# Side-chain substitutions in a minibinder for SR3Q1_09725

The target is nucleoid-associated protein SR3Q1_09725 from unclassified Quinella.

Target sequence: MAQQGFDLNAIMKQAQMLQRSFEENKARLKQETATAQVGGGMVSATVDGEKVVKEIKIAPELVQDGDVSAIEDLVVSAINAANAEMDKKISANMSAFAGNALGGLGNLGDLGNMNDLIGKFLGGGKA

Starting binder: SNSSKSLTIKVTIKKKEDGKEVEVVLRAVIKGSSVEVDIDDAELLKRFRKAMSLDVKMDLLMALIQLLMAGEDSEIVFEKDGFKFRLVKRVN

Backbone model:
Amino acid sequence: MAQQGFDLNAIMKQAQMLQRSFEENKARLKQETATAQVGGGMVSATVDGEKVVKEIKIAPELVQDGDVSAIEDLVVSAINAANAEMDKKISANMSAFAGNALGGLGNLGDLGNMNDLIGKFLGGGKA
Amino acid sequence: SNSSKSLTIKVTIKKKEDGKEVEVVLRAVIKGSSVEVDIDDAELLKRFRKAMSLDVKMDLLMALIQLLMAGEDSEIVFEKDGFKFRLVKRVN
């Protein structure tokens, strides 16, 4: 009876599954994208999970105004806003992953607190 | 188990900036369903988090999970991309 609770093969299999799940989750996050719009939608930016800028869109009417400094400011703002949106997605993903990983082991009493802990330690604007 | 059982986690993050080592310390106390977090320099932590790559954040996450999965007091130390991390858990 007591030896069934410490099956080494089961423990090693569980650890391998956790590591595989972690790598798959990280790969998925790196491909995730976030888009933000600023200036009433005149400028948008899209970034991925590695914060690579994938796309910038600028409304033609903003270009026609000819205020290059305004365009530059809005592009910076759009990229910063898209990065903030990506941080929210990353933080939510990390909290969900930690909750699933720790809930599967049964070692902690209340898994709802993991969202708060991860958010405080790793950041992100959580709702 | 005790009804007053608690878990304390301390995370120290260090980085060299302009030849000086700066650090921020995060302390979490977990009692049942509640989590209380104290951060000694919230603005520095905010700056560190913006500088951390996804890979660094994910490694920190895995270290936190491994620390919490341990059944006893434990410590994890690692270094990545110029950040040095020390995570310490105490079970009371």

All structures and binding outcomes here are computed predictions, not measurements.

## Round 1: K57R

Q: Does exchanging one positive side chain for another matter, as K57R does in the binder's second helix?

A: Yes, the substitution is predicted to boost binding. Lys57 sits near the target's Lys51, a like charge, whereas Arg57 forms a salt bridge with target Asp87 and a hydrogen bond to the backbone of target Leu122. Arginine's broad guanidinium group can engage several partners, which probably suits this site. K57R enters the working design, the best so far and the basis for the next comparison.

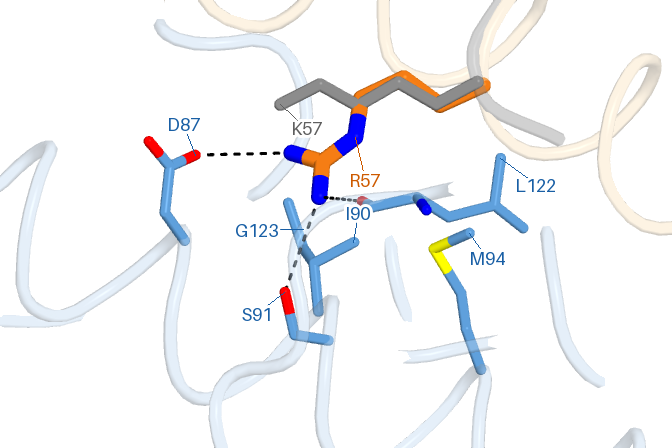
K57R near target Asp87, Ser91, Met94 and Leu122, with the old side chain in gray, the new one in orange and target residues in blue. Only one of the repeated predictions is pictured each time, with dashes for its possible hydrogen bonds; the text goes by what most predictions agree on, which may be fewer bonds.

## Round 2: R49Y

Q: What happens when R49Y puts an aromatic ring in the binder's first helix?

A: The modelled interaction gets much weaker. Arg49 donates hydrogen bonds to the backbone of target Lys120 and Phe121 and lies against Leu122 and Gly123. Tyr49 retains only the Leu122 contact, and binder Met58 loses touch with target Leu29. A rigid, neutral ring apparently cannot reproduce arginine's hold on this stretch of backbone. Arg49 stays.

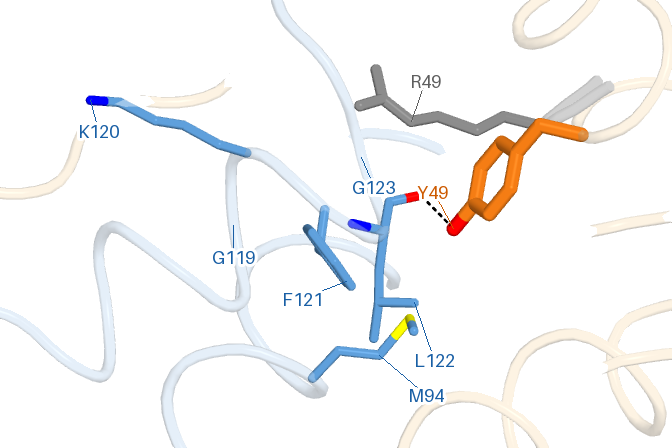
R49Y beside target Lys120, Phe121, Leu122 and Gly123.

## Round 3: K50Q

Q: K50Q removes the charge from the next residue in that helix. How does the design respond?

A: The substitution is predicted to be tolerated, with no real gain. Lys50 and Gln50 each make a backbone hydrogen bond to target Lys51, so the bond seems not to need a particular side chain. Binder Arg49 loses its bond to the backbone of target Lys120 without evident cost. The working design keeps Lys50.

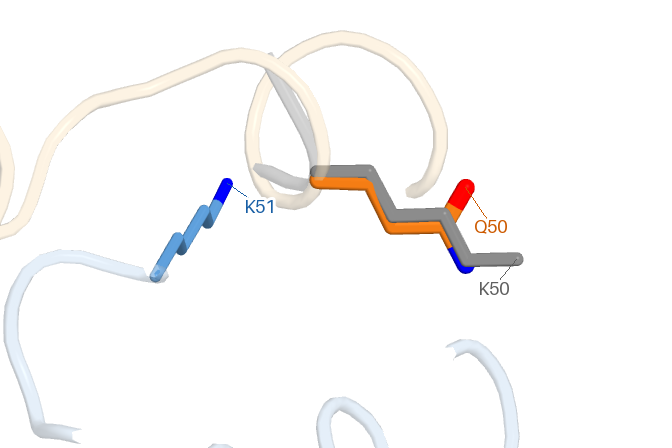
K50Q next to target Lys51.

## Round 4: E21L

Q: What does E21L do by making a site on the binder's second strand hydrophobic?

A: Predicted binding is essentially unchanged. Neither Glu21 nor Leu21 makes lasting contact with the target, so the added hydrocarbon presumably has nothing there to bury itself against. The substitution is not kept.

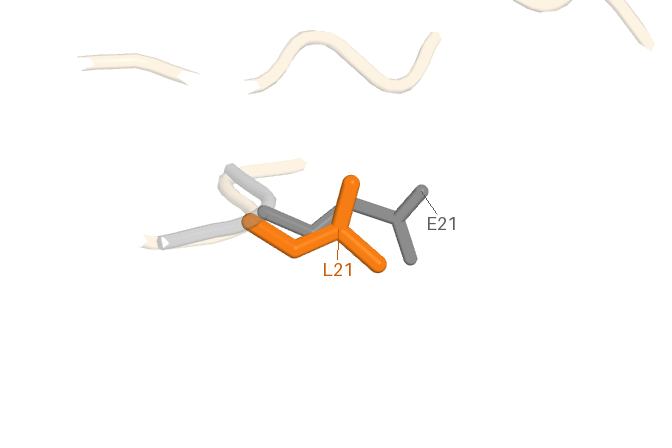
E21L, with no target residue near enough to draw.

## Round 5: N2S

Q: And N2S, which shortens a polar side chain in the binder's N-terminal loop?

A: The modelled interaction stays about the same. Asn2 has no stable partner on the target, and Ser2 finds none either. Asn2 remains.

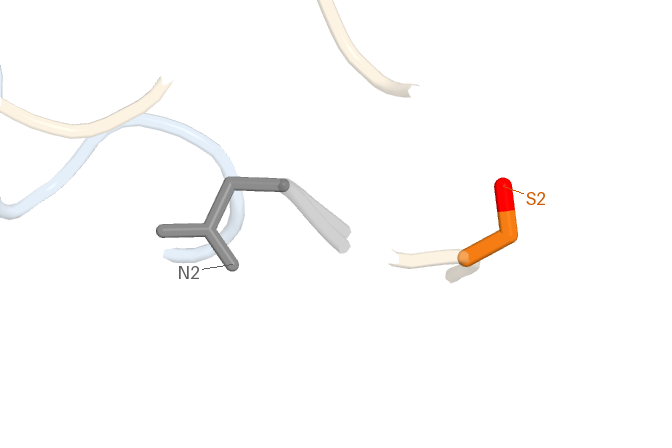
N2S, with the old binder overlaid on the new pose and no target residue within drawing range.

## Round 6: L60Y

Q: How does the binder's second helix take L60Y, an aromatic ring in place of a branched chain?

A: The substitution is predicted to be advantageous. Leu60 touches target Leu122; Tyr60 keeps that contact, leans against target Phe121 and hydrogen-bonds to its backbone. Tyrosine probably fits because it offers both a ring for the nonpolar side chains and a hydroxyl for the main chain.

Other shifts may contribute. Binder Ile30 meets target Met114, and binder Leu45 meets target Gly123. Binder Arg49 gains a salt bridge with target Asp87 while letting go of Leu122 and the Lys120 backbone, and binder Asp59 loses its bridge to target Lys26. L60Y joins K57R in the working design.

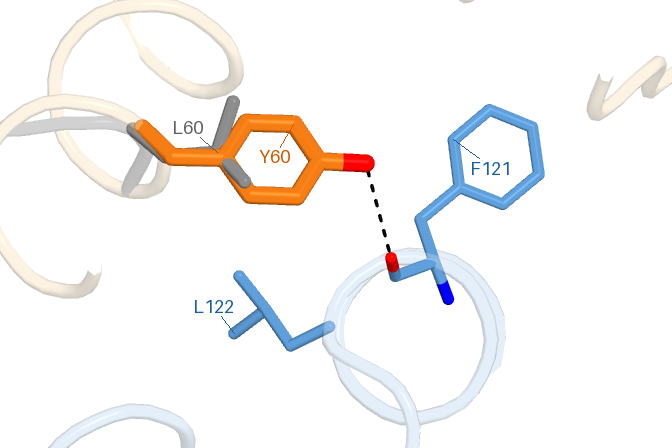
L60Y with target Phe121 and Leu122.

## Round 7: L54E

Q: L54E places a negative charge early in the binder's second helix. What follows?

A: It is predicted to be severely damaging. Leu54 nestles against target Leu29, Lys30 and Ile90, but with Glu54 the binder cannot be placed reliably, so no new contacts can be described. Although target Lys30 might look like a partner for glutamate, the site probably calls for a snug nonpolar group, and burying a carboxylate is costly. Leu54 is retained.

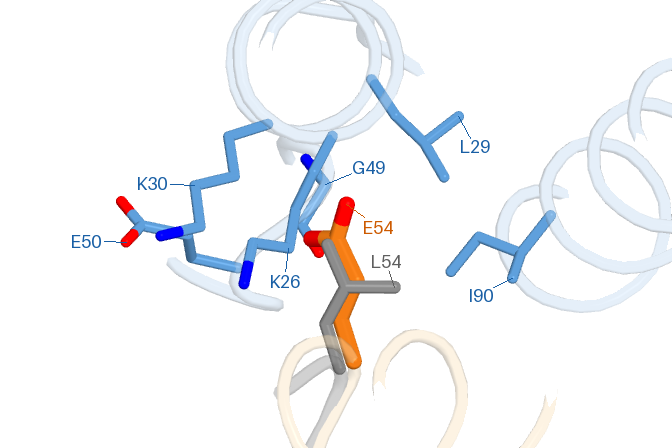
L54E among target Lys26, Leu29, Lys30 and Ile90.

## Round 8: E75V

Q: Valine generally favors strands. What comes of E75V in the binder's fourth strand?

A: The effect on predicted binding is neutral. Neither Glu75 nor Val75 engages the target consistently, and the working design keeps its glutamate.

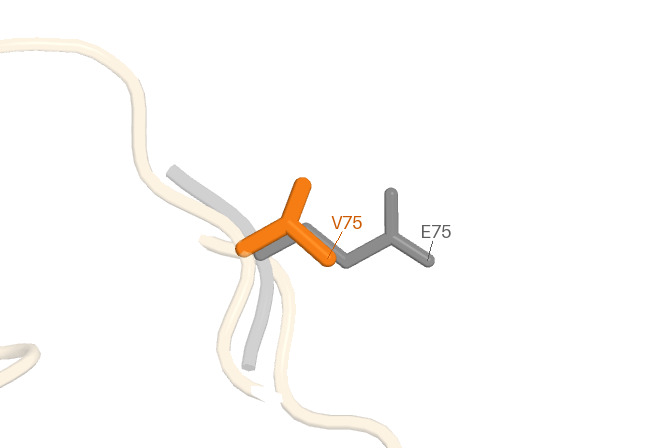
E75V, with no target residue close enough to show.

## Round 9: A28F

Q: What if A28F replaces a methyl group on the binder's second strand with a large aromatic side chain?

A: This is predicted to diminish binding. Ala28 contacts target Leu117 and Phe121, and Phe28 adds Lys120. Binder Val35 also gains contact with target Lys120, and binder Arg49 bonds to the target's Leu122 backbone. However, binder Ile9 and Leu26 both lose target Phe121, and binder Ile30 loses target Met114. The ring seems to displace useful hydrophobic packing around it, so Ala28 stays.

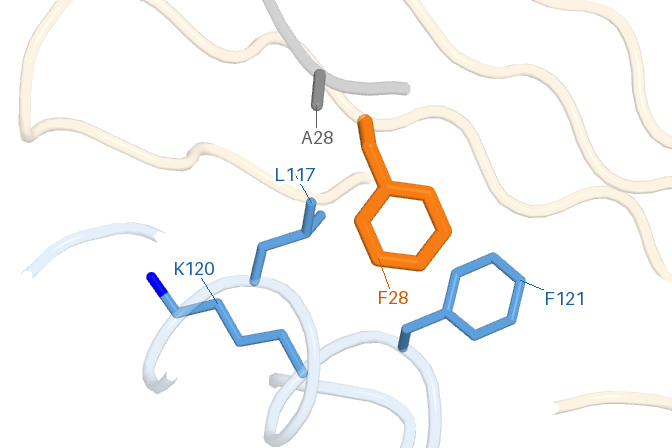
A28F facing target Leu117, Lys120 and Phe121.

## Round 10: L45I

Q: L45I moves a side-chain branch point in the binder's first helix. Does it make a difference?

A: Hardly, as the modelled interaction holds steady. Both isomers rest against target Gly123, a contact that appears insensitive to the branching. Leu45 is kept.

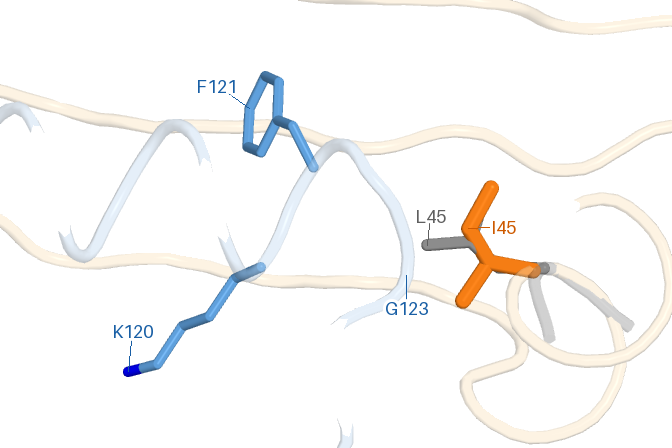
L45I near target Lys120, Phe121 and Gly123.

## Round 11: S33H

Q: How does S33H fare, bringing an imidazole ring into a binder loop?

A: It is predicted to be tolerated, without improvement. His33 preserves the backbone hydrogen bond that Ser33 makes to target Asn113. A new contact between binder Met62 and target Gln19 brings no clear benefit, and the histidine is not adopted.

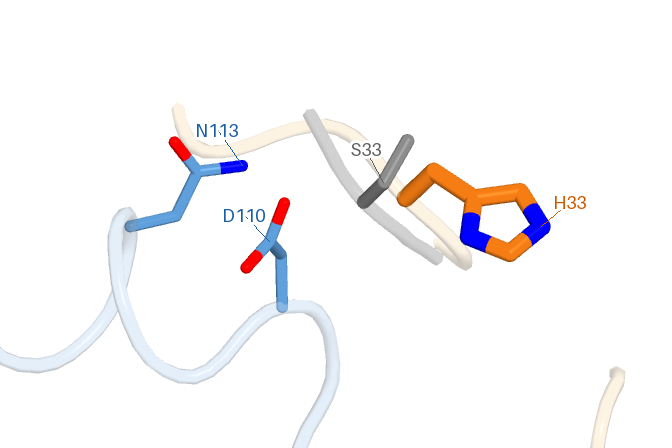
S33H alongside target Asp110 and Asn113.

## Round 12: M69L

Q: What is the effect of M69L, a shorter, branched side chain late in the binder's second helix?

A: Predicted binding stays level. Met69 touches target Leu18 and Leu105, while Leu69 touches target Leu102 and Leu105. Swapping one nonpolar neighbor for another looks like an even trade, and Met69 remains.

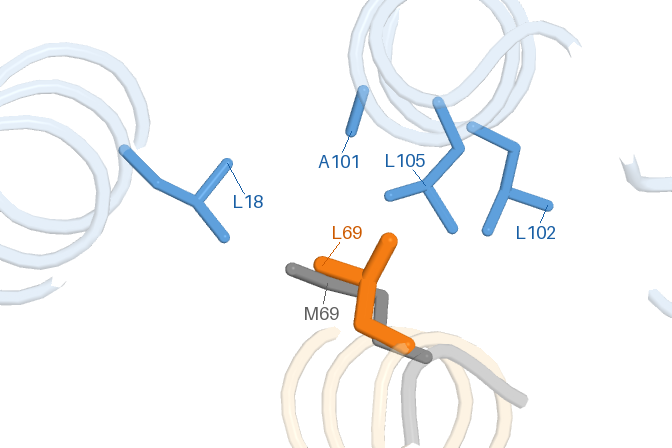
M69L among target Leu18, Ala101, Leu102 and Leu105.

## Round 13: M58W

Q: M58W introduces a bulky indole into the same helix. What is the result?

A: The modelled interaction is about as strong as before. Trp58 keeps methionine's contacts with target Phe22, Lys26, Leu29 and Met94 and extends to Asn25 and Phe97. Meanwhile, binder Met69 loses target Leu18, which may offset the wider coverage. The working design continues with Met58.

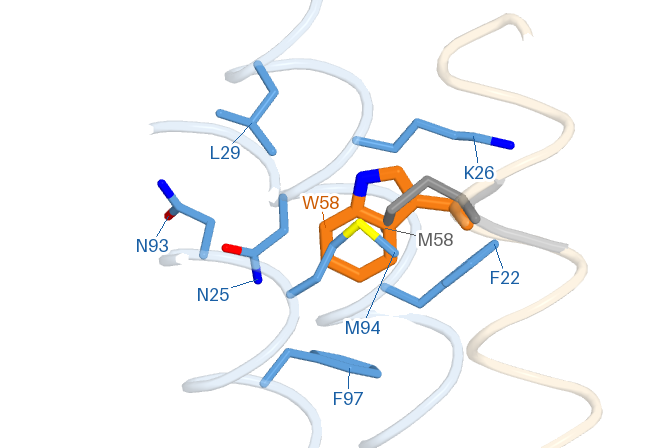
M58W with target Phe22, Asn25, Lys26, Leu29, Met94 and Phe97.

## Round 14: L54W

Q: What about the same indole one helical turn earlier, in L54W?

A: Here the modelled interaction gets weaker. Trp54 retains leucine's neighbors, target Leu29, Lys30 and Ile90, and adds Lys26 and a hydrogen bond to the Gly49 backbone. Binder Asp59 and Met62 also pick up target Lys26 and Gln19, respectively.

Yet binder Arg49 loses its bridge to target Asp87 and its bond to the Gly123 backbone. Binder Lys50 loses its bond to target Lys51, and binder Lys80 approaches the like-charged target Lys26. The extra bulk probably shifts how the binder sits. Together with L54E, this suggests a site for a medium-sized hydrophobic residue, and Leu54 stays.

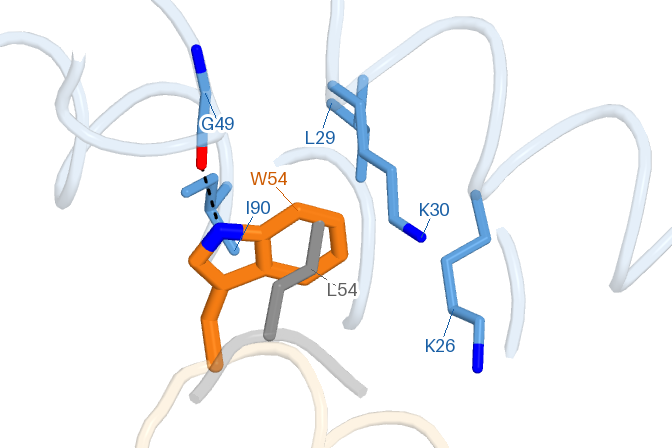
L54W near target Lys26, Leu29, Lys30, Gly49 and Ile90.

## Round 15: K50R

Q: What does a lysine-to-arginine exchange do in the binder's first helix, as K50R?

A: It is predicted to be neutral. The backbone hydrogen bond to target Lys51 persists, as it does with glutamine, and the guanidinium finds no additional partner. K50R is not carried forward.

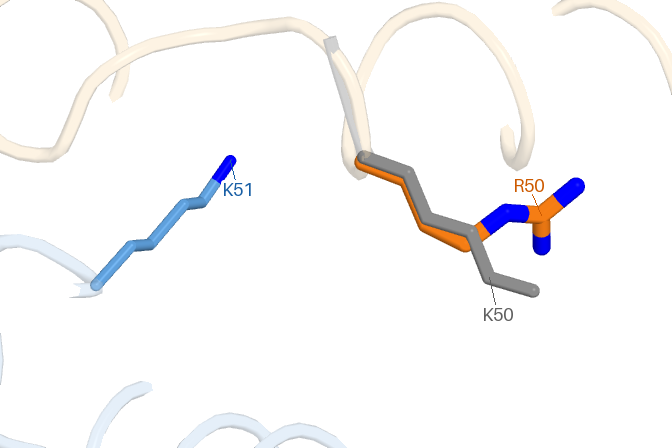
K50R beside target Lys51.

## Round 16: L26F

Q: L26F makes a hydrophobic residue on the binder's second strand aromatic. How does that play out?

A: The substitution is predicted to be damaging. Leu26 lies against target Phe121, and Phe26 reaches target Lys120 as well. But binder Val37 loses target Phe121, and binder Met69 loses target Leu18. As with A28F, a larger side chain may crowd the cluster around the target's ring. Leu26 is retained.

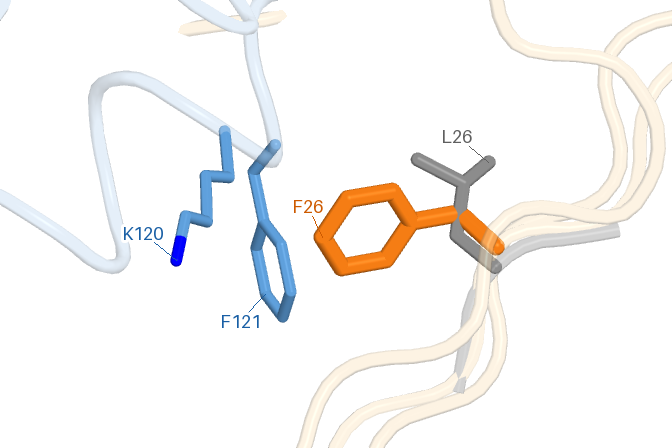
L26F next to target Lys120 and Phe121.

## Round 17: S33N

Q: Does an amide side chain in the binder's loop, from S33N, change anything?

A: No appreciable change in binding is predicted. Like serine and histidine, Asn33 makes the backbone hydrogen bond to target Asn113, suggesting that side-chain identity matters little here. Ser33 stays.

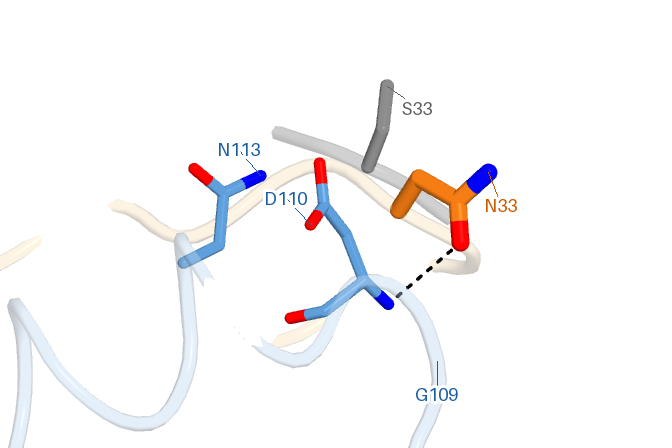
S33N near target Gly109, Asp110 and Asn113.

## Round 18: R57K

Q: With binder Tyr60 now present, what happens when R57K returns lysine to the second helix?

A: The reversal is predicted to diminish binding. Lys57 keeps the salt bridge to target Asp87 and the contact with Met94, but lacks the hydrogen bond that Arg57 now makes to target Ser91. Binder Leu45, Arg49 and Lys50 also lose their links to target Gly123, Asp87 and Lys51, respectively.

New contacts from binder Met62 to target Gln19, and from binder Leu68 to target Met114 and Leu117, do not compensate. Arginine's advantage therefore seems to go beyond charge, perhaps to its wider hydrogen bonding. Arg57 stays.

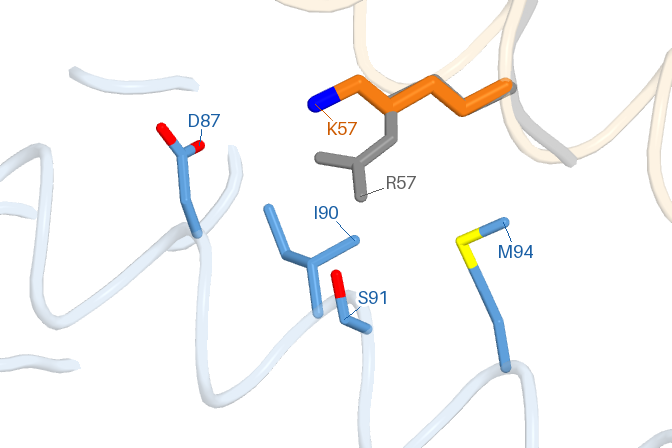
R57K with target Asp87, Ile90, Ser91 and Met94.

## Round 19: G32T

Q: What comes of giving a binder loop glycine a side chain through G32T?

A: The substitution is predicted to be tolerated, leaving binding much the same. Gly32 has no persistent target contact, and Thr32 only grazes target Asp110. It is not adopted.

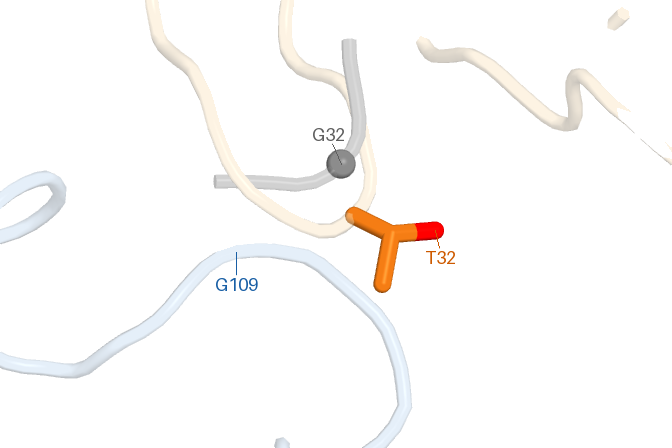
G32T near target Gly109.

## The resulting design

The best design overall carries K57R/L60Y. Its modelled interaction is much stronger than the starting binder's, and its interface is predicted with confidence.

Final binder: SNSSKSLTIKVTIKKKEDGKEVEVVLRAVIKGSSVEVDIDDAELLKRFRKAMSLDVRMDYLMALIQLLMAGEDSEIVFEKDGFKFRLVKRVN

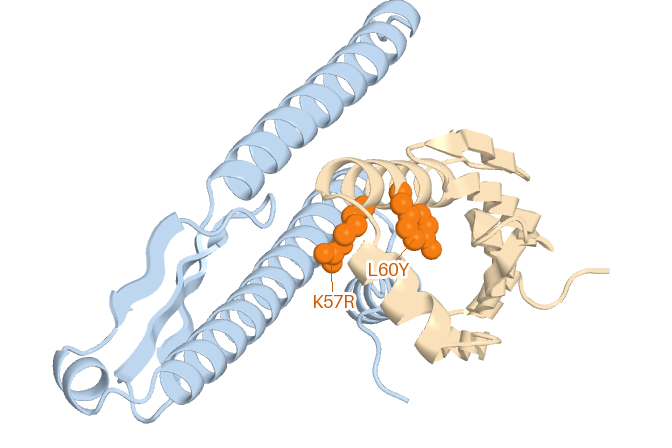
The whole final complex, with the target in pale blue, the binder in pale orange and the K57R/L60Y side chains as orange spheres.

## What this target wants from a binder

The predictions favor a hydrophobic face on the binder's second helix. Its Leu54, Met58, Leu61, Met62, Leu64, Ile65, Leu68 and Met69 cover a target surface that includes Phe22, Leu29, Ile90, Met94, Phe97, Leu102 and Leu122. Binder position 54 does best with leucine among the residues tried, while 58 accepts tryptophan and 69 accepts leucine. On the binder's strands, Ile9, Val11, Leu26, Ala28 and Val37 surround target Phe121, where compact aliphatic side chains are favored.

The favored polar residues can hydrogen-bond and pack at once. Binder Arg49 engages target Asp87 and Gly123, binder Arg57 engages target Asp87, Ser91 and Met94, and binder Tyr60 engages target Phe121 and Leu122. Binder Asp55 pairs with target Lys26 and Lys30, though its contribution is untested.

In the binder, the predictions argue against glutamate or tryptophan at 54, phenylalanine at 26 or 28, tyrosine at 49 and lysine at 57. Substitutions away from the target, or at 33 and 50 with their backbone hydrogen bonds, offer no predicted gain. A larger side chain is best judged by what its neighbors lose as well as by what it newly touches.